User: The target is the LPS export ABC transporter periplasmic protein LptC from Cytophagales, possibly just one domain: MWGCAREEKKPFQRYEGPQEEIFDVGVKYSEKGKVNVEMTTPVQLRYLNGDKVFPDSVNIVFYDSLGTQITTVRSDSGRYDNAKNIYVVTGNVIVVSILKQEYLYTSELNWNPVTRKVYNDKPNRIVRKRTSDVINGTGLDARQDFSEMSLRKVTGIVTMQ

The starting minibinder is: MIKLNGDSSIKLYKNENGNEVIEIEDDLGDTTLIFEIEEGSEIVRVIKIEDGKPEIFEYLKSDFDKQ

Folding the sequences together gives this model.
């Protein structure tokens, strides 16, 4: 059933949809022959300008130099800005720092795989499981492995272990 | 424990000795406190910076548990 309120004639229209649609996608980033990041998603849409959209969940795993999983990221969706070489993951973003037993919750996270940085200007909530600390801040800059991080406008309690 | 009121930024990392470091930066962008914490030690080393002049103090971890 065609539900147009008033059917448009069919003028010539430039195709604006994705150039490719790929299912069960895995992307690996390597350094010196070792995979240091793996991103997976059920659906990737690629556009003519090289931009990508991940309308379903995004999962990213970061590895150390020994191949051990150190950090994971999940989100409801994401996109890749080809001009900037930046991934943006959006919606219920959860970062798990496995060895530190820390969880970061936010609405959006930018990831630049070239600089190996993650960042945002959004509210972030960090839960440190070893101490039950809850640390809130607006604005985050970190290395992609979260070995170093800066959080701005911080409220909450940080326990020294 | 360290309580933060929204006026400050923090930086969290491990230094070359493997110690956890917490740096506190005030609203002017100046680092004012650095906490150095060695796992397994009862000592917290605190570097207080005022007018660019650092002063080093040592506290027990338990001194912070009562706050």
């Amino acid at each position: 059933m065609w539900g147009c309120a008033r059917e448009e004639k069919k003028p010539f229209q430039r195709y604006e949809g994705p150039q490719e649609e790929i299912f069960d996608v895995g992307v690996k980033y390597s350094e010196k022959g070792k995979v240091n990041v793996e991103m997976t998603t059920p659906v990737q849409l690629r556009y003519l300008n090289g931009d990508k959209v991940f309308p379903d969940s995004v999962n990213i795993v970061f590895y150390d130099s020994l191949g051990t999983q150190i950090t994971t990221v999940r989100s409801d969706s994401g996109r890749y800005d080809n001009a900037k070489n930046i991934y943006v993951v959006t919606g219920n973003v959860i970062v798990v720092s496995i060895l530190k037993q820390e969880y970061l919750y936010t609405s959006e996270l930018n990831w630049n795989p070239v600089t190996r940085k993650v960042y945002n200007d959004k509210p972030n909530r960090i839960v440190r499981k070893r101490t039950s600390d809850v640390i809130n801040g607006t604005g985050l800059d970190a290395r992609q492995d979260f070995s170093e991080m800066s959080l701005r406008k911080v409220t909450g309690i940080v326990t020294m272990q | 424990m360290i309580k933060l009121n929204g006026d400050s930024s923090i930086k969290l990392y491990k230094n070359e000795n493997g110690n956890e470091v917490i740096e506190i930066e005030d609203d002017l962008g100046d680092t004012t406190l650095i906490f150095e914490i060695e796992e397994g030690s009862e000592i917290v080393r605190v570097i207080k910076i005022e007018d660019g002049k650092p002063e080093i103090f040592e506290y027990l971890k338990s001194d912070f548990d009562k706050q």

Where do they meet?

Model: The binder's N-terminal loop and first strand run along target residues Glu148 to Val158, forming backbone hydrogen bonds. Binder Ile2, Phe35, Ile37, Val44 and Phe64 gather around target Met160. All structures and outcomes here are a model's predictions, plausible but untested by experiment.

User: The first step combines I2Y and I56V. Binder Ile2, in the loop, touches target Met160 and shares a backbone hydrogen bond with Val158. Binder Ile56, in strand five, has no steady target contact. What happens?

Model: The variant is expected to be a stronger binder and becomes the baseline. Tyr2 keeps both contacts, Val56 makes none, and binder Leu4 gains target Thr155, Gly156 and Val158. The loop may sit more snugly, though this step cannot separate the substitutions.

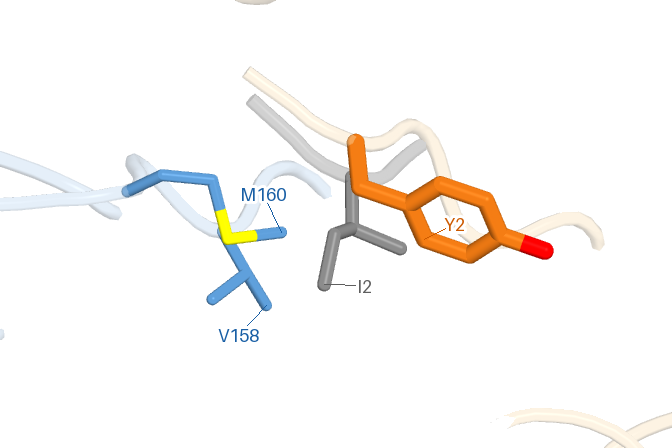
I2Y beside target Val158 and Met160, with the old side chain gray, the new one orange and target residues blue. These views use one predicted model apiece and draw its polar contacts as dashes; the text follows the consensus of the predictions, so the two can differ.

User: What about I37V? Binder Ile37, in strand three, rests against target Met160 and Gln161.

Model: Expect a weaker binder than the baseline. Val37 reaches only Met160. Binder Met1 gains target Thr159, but Tyr2 loses Met160 and Leu4 loses Gly156 and Val158. Removing one carbon probably loosens the surrounding packing.

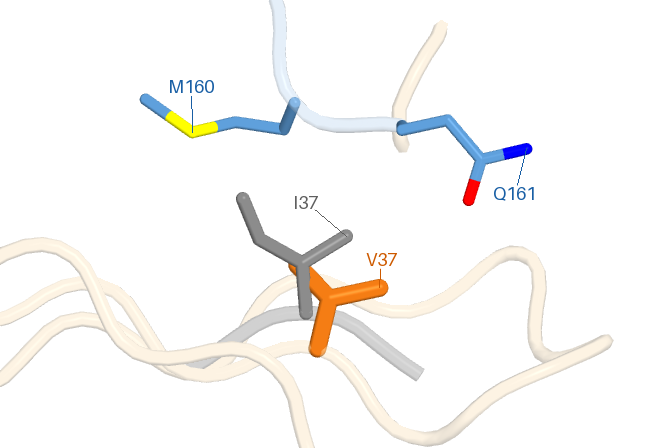
I37V with target Met160 and Gln161.

User: And I10F? Binder Ile10, in strand one, contacts target Leu151 and Val154, with a backbone hydrogen bond to Leu151.

Model: This too is expected to be a weaker binder. Phe10 keeps the bond and Val154, trading side-chain contact with Leu151 for Ile135 and Val158. The ring may fit this hydrophobic patch less well than isoleucine.

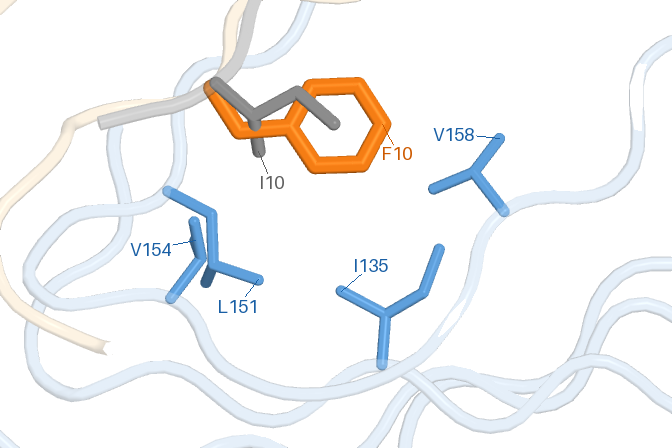
I10F with target Ile135, Leu151, Val154 and Val158.

User: Binder Asn5, in the loop, only grazes target Val154 and Thr155. What does N5Q do?

Model: Predicted binding is about the same, so the baseline stays. Gln5 brushes the same residues, suggesting that a longer amide adds little.

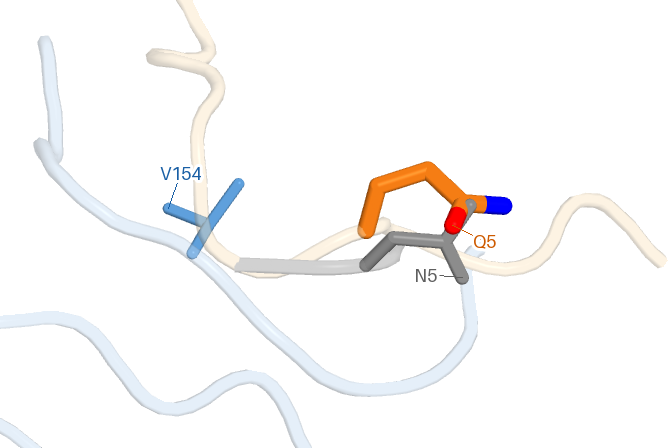
N5Q near target Val154.

User: Next is L4T. Binder Leu4 nestles against target Ile135, Val154, Thr155, Gly156 and Val158, and its backbone bonds to Gly156.

Model: A far weaker binder is expected, and the model cannot place it reliably on the target. Small, polar threonine probably cannot fill leucine's largely hydrophobic niche.

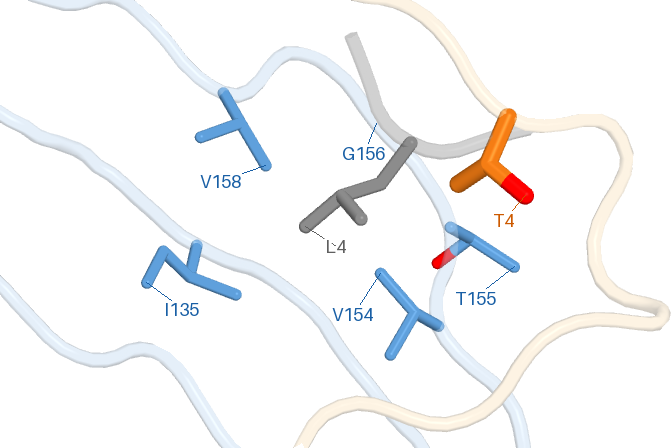
L4T with target Ile135, Val154, Thr155, Gly156 and Val158.

User: How does L4I fare in that same niche?

Model: It is expected to be a weaker binder. Ile4 retains only Val154 and the Gly156 bond, while binder Ile10 stops packing against target Leu151. Isoleucine matches leucine's size but branches nearer the backbone, so shape seems to matter.

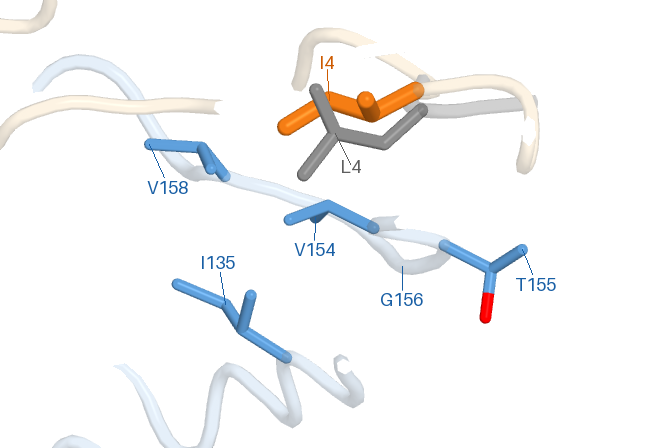
L4I with target Ile135, Val154, Thr155, Gly156 and Val158.

User: What about I37Y, replacing the binder isoleucine beside target Met160 and Gln161?

Model: The prediction is a far weaker binder. Tyr37 touches only Met160, binder Leu4 loses target Gly156 and Val158, and Lys11 stops packing against Glu148. With valine also unfavorable, this space appears suited to isoleucine's size.

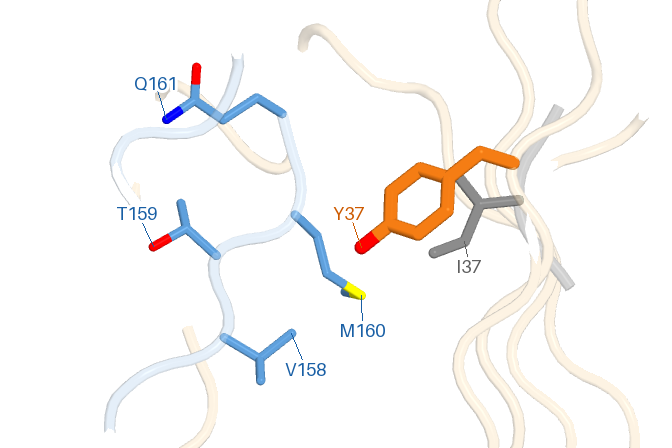
I37Y with target Val158, Thr159, Met160 and Gln161.

User: Binder Lys11, in strand one, lies against target Glu148 and forms a salt bridge with it. Does K11R matter?

Model: It is expected to be neither a stronger nor a weaker binder, so lysine stays. Arg11 preserves both interactions, and either positive side chain seems to serve.

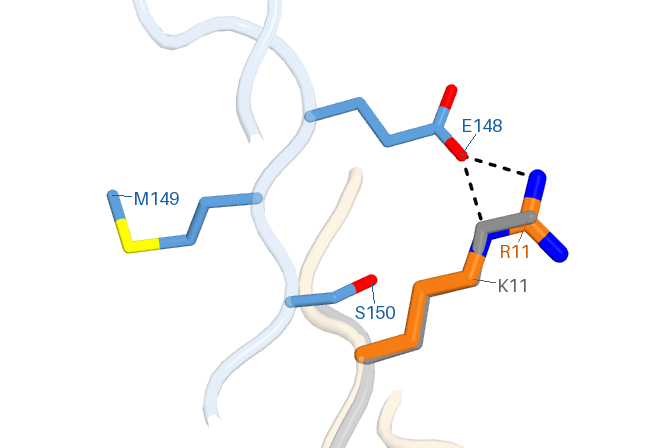
K11R with target Glu148, Met149 and Ser150.

User: And S8Q? Binder Ser8, in the loop, makes backbone hydrogen bonds with target Lys153 and Val154.

Model: This variant is expected to be a stronger binder, and it is the new baseline. Gln8 makes the same bonds, so the contacts do not explain the gain.

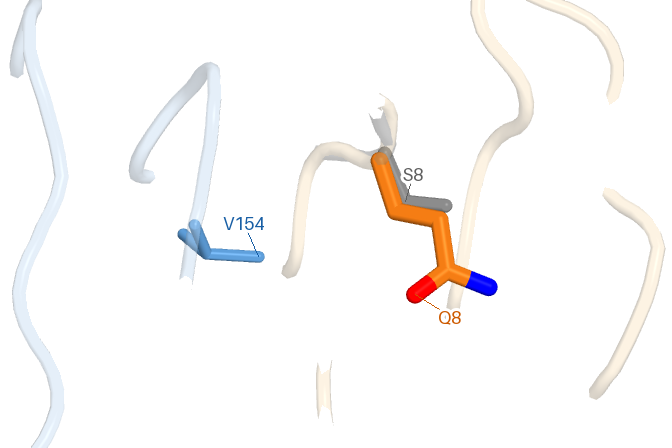
S8Q near target Val154.

User: The next step pairs Y2I with I10L. In this baseline, binder Tyr2 has just its backbone bond to target Val158, while Ile10 touches Leu151 and Val154.

Model: Together they give what is expected to be a weaker binder. Ile2 adds target Met160. Leu10 keeps its backbone bond and Val154 but swaps Leu151 packing for Ile135 and Val158. Binder Leu4 loses Gly156 and Val158, and Ile22 loses Val158. Either substitution could be responsible.

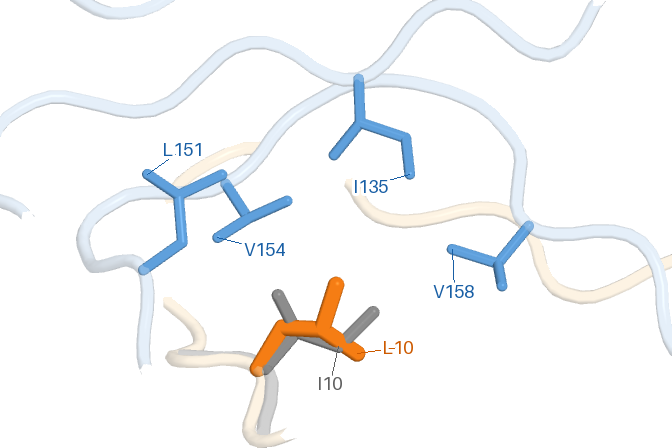
I10L with target Ile135, Leu151, Val154 and Val158.

User: What about Y2I alone, at that backbone link to target Val158?

Model: Again, a weaker binder is expected. Ile2 keeps the bond and touches Met160, but binder Leu4 loses target Thr155, Gly156 and Val158. That reverses its gains in the first step, suggesting that tyrosine helps by positioning the loop.

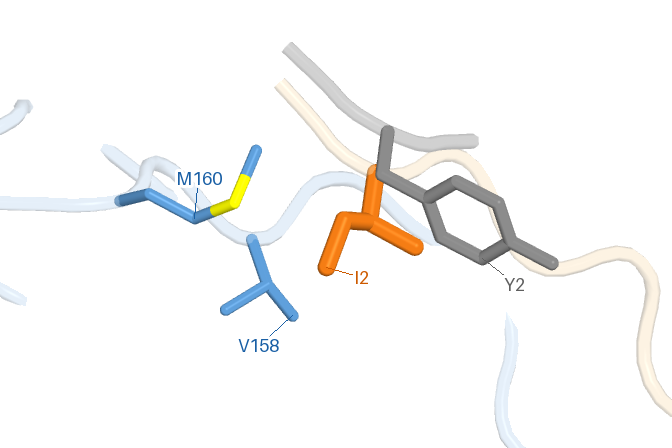
Y2I with target Val158 and Met160.

User: Binder Asn19, in strand two, has no lasting contact with the target. What does N19F bring?

Model: Essentially no change in expected binding, and it is not kept. Phe19 makes no steady contact either, probably being too far away.

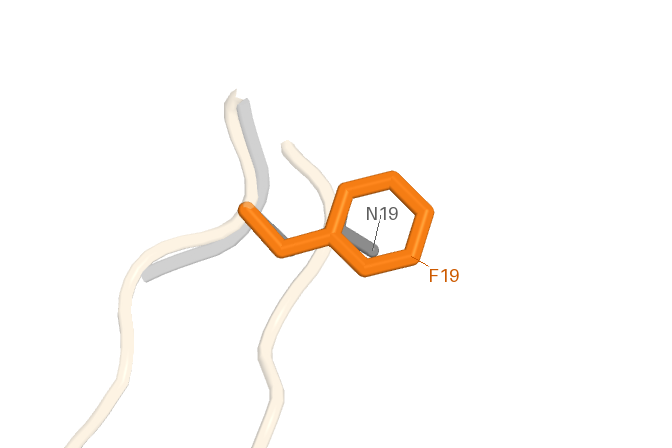
N19F, with no target residue near enough to draw.

User: What of L4Q with F35M? Binder Leu4 occupies its niche by target Val154, and Phe35, in strand three, leans on Met160.

Model: The pair is expected to be a far weaker binder, with no dependable bound arrangement. Polar glutamine in the niche is a plausible cause, given L4T, but losing the ring at position 35 may contribute.

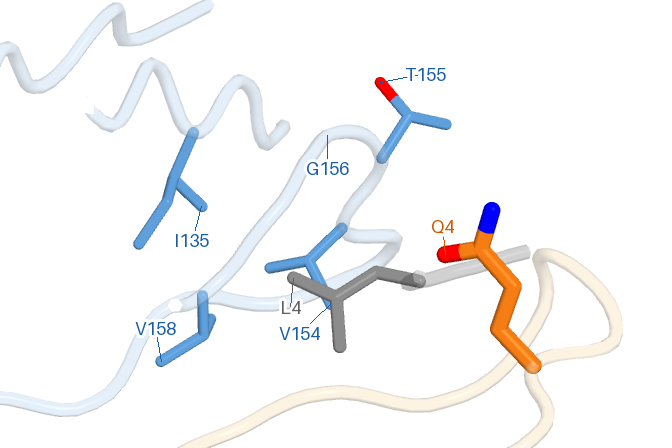
L4Q laid onto the earlier design's pose, with target Ile135, Val154, Thr155, Gly156 and Val158.

User: And L33T? Binder Leu33, in strand three, does not steadily touch the target.

Model: An equally strong binder, roughly, is expected, and the baseline stands. Thr33 also stays clear of the target. Binder Lys11 gains target Ser150 while Val44 loses Met160, shifts that may offset each other.

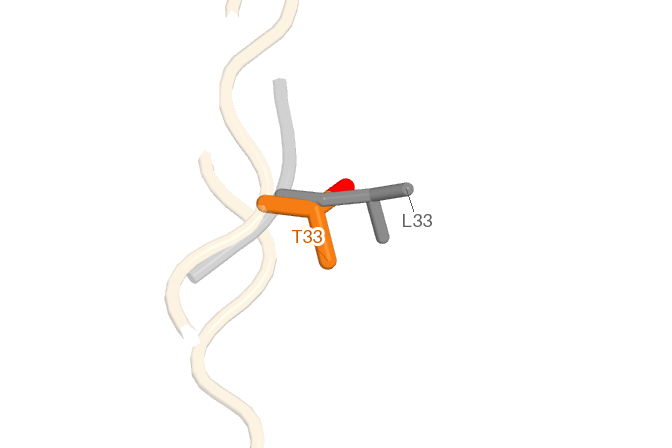
L33T, with no target residue within drawing range.

User: Binder Phe64, in the helix, sits against target Met160. How does F64Y do?

Model: It is expected to be a stronger binder and becomes the baseline. Tyr64 retains Met160. Binder Glu39 gains target Arg130 and Asp65 gains Thr159, although Ile22 loses Val158, Lys61 loses Gln161, and Glu20 nears the like-charged Glu102. The hydroxyl may shift the helix favorably, but these mixed changes leave the cause unclear.

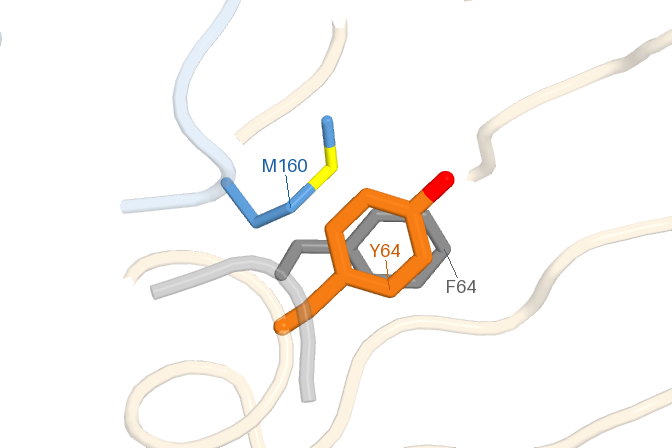
F64Y against target Met160.

User: What about N5V, where the binder's asparagine skims target Val154 and Thr155?

Model: Here the expectation is a weaker binder. Val5 brushes only Val154, and binder Glu39 loses target Arg130. Since glutamine is tolerated, the loop may prefer a polar residue or one without branching next to the backbone.

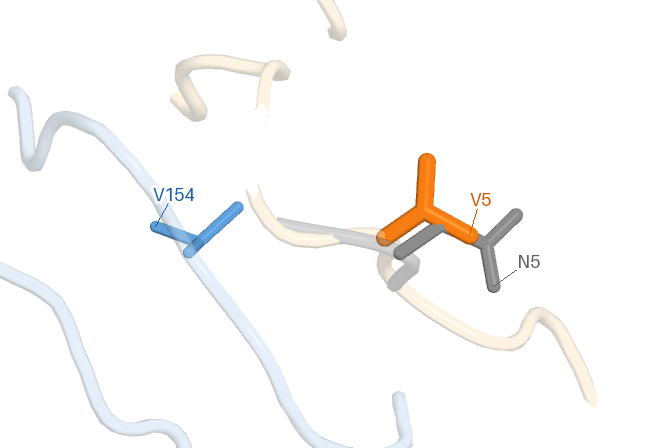
N5V near target Val154.

User: How do Y2I and I10L fare on this baseline? Binder Tyr2 still bonds to target Val158, and Ile10 touches Leu151 and Val154.

Model: This time a far weaker binder is expected. Both backbone bonds persist and Ile2 adds Met160, while Leu10 packs against Val154 and Val158 but not Leu151. Binder Leu4 loses target Ile135 and Gly156, and Glu39 loses Arg130. The loop again seems unsettled, though Leu10's share is unknown.

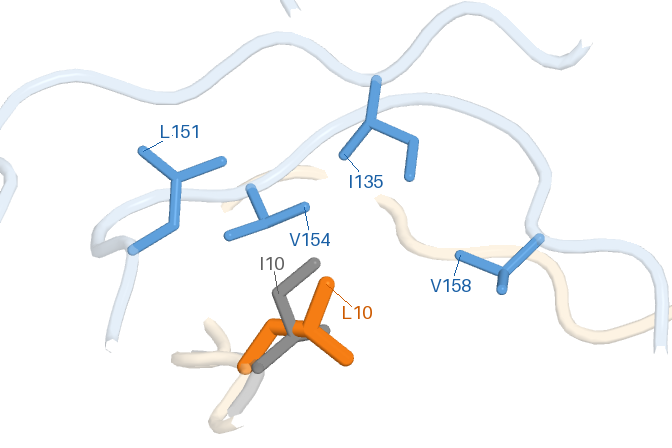
I10L beside target Ile135, Leu151, Val154 and Val158.

User: And Q8A? Binder Gln8 holds target Lys153 and Val154 through its backbone.

Model: That is expected to be a far weaker binder. Ala8 keeps both bonds and binder Ile37 gains target Gln161, but Leu4 loses Ile135 and Gly156, and Asp65 loses Thr159. A longer polar side chain may indirectly support the loop's shape.

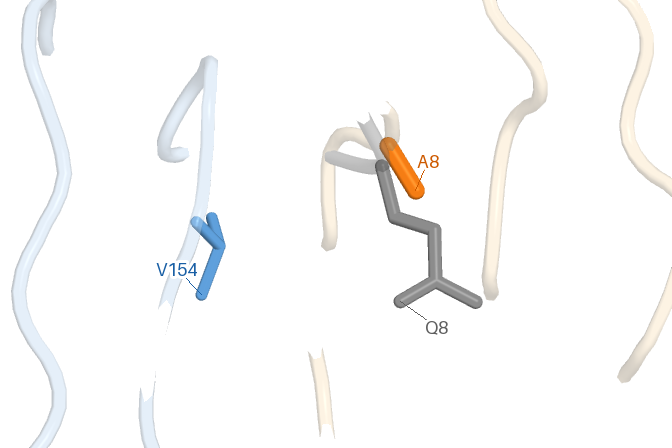
Q8A near target Val154.

User: Which design comes out best?

Model: The one carrying I2Y, S8Q, I56V and F64Y, expected to be a far stronger binder than the start, with a confidently modelled interface: MYKLNGDQSIKLYKNENGNEVIEIEDDLGDTTLIFEIEEGSEIVRVIKIEDGKPEVFEYLKSDYDKQ

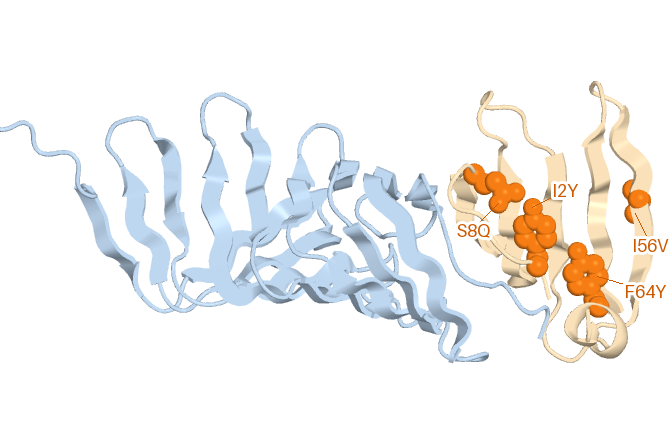
The final complex, with the target pale blue, the binder pale orange and the substituted side chains as orange spheres.

User: What does this target want from a binder?

Model: The predictions favor backbone pairing from binder positions 2, 4, 6, 8, 10 and 12 along target Met149 to Val158. They favor Leu4 in the hydrophobic niche and Ile10 against target Leu151 and Val154, with Tyr2 and Gln8 apparently supporting the loop. Around target Met160, they favor Ile37 and Tyr64 within a hydrophobic cluster. Lysine or arginine at binder position 11 suits target Glu148, while positions 19 and 33 tolerate the substitutions tried.

They argue against polar or beta-branched residues at binder position 4, valine at 5, alanine at 8, phenylalanine at 10, isoleucine at 2, and shrinking or enlarging Ile37.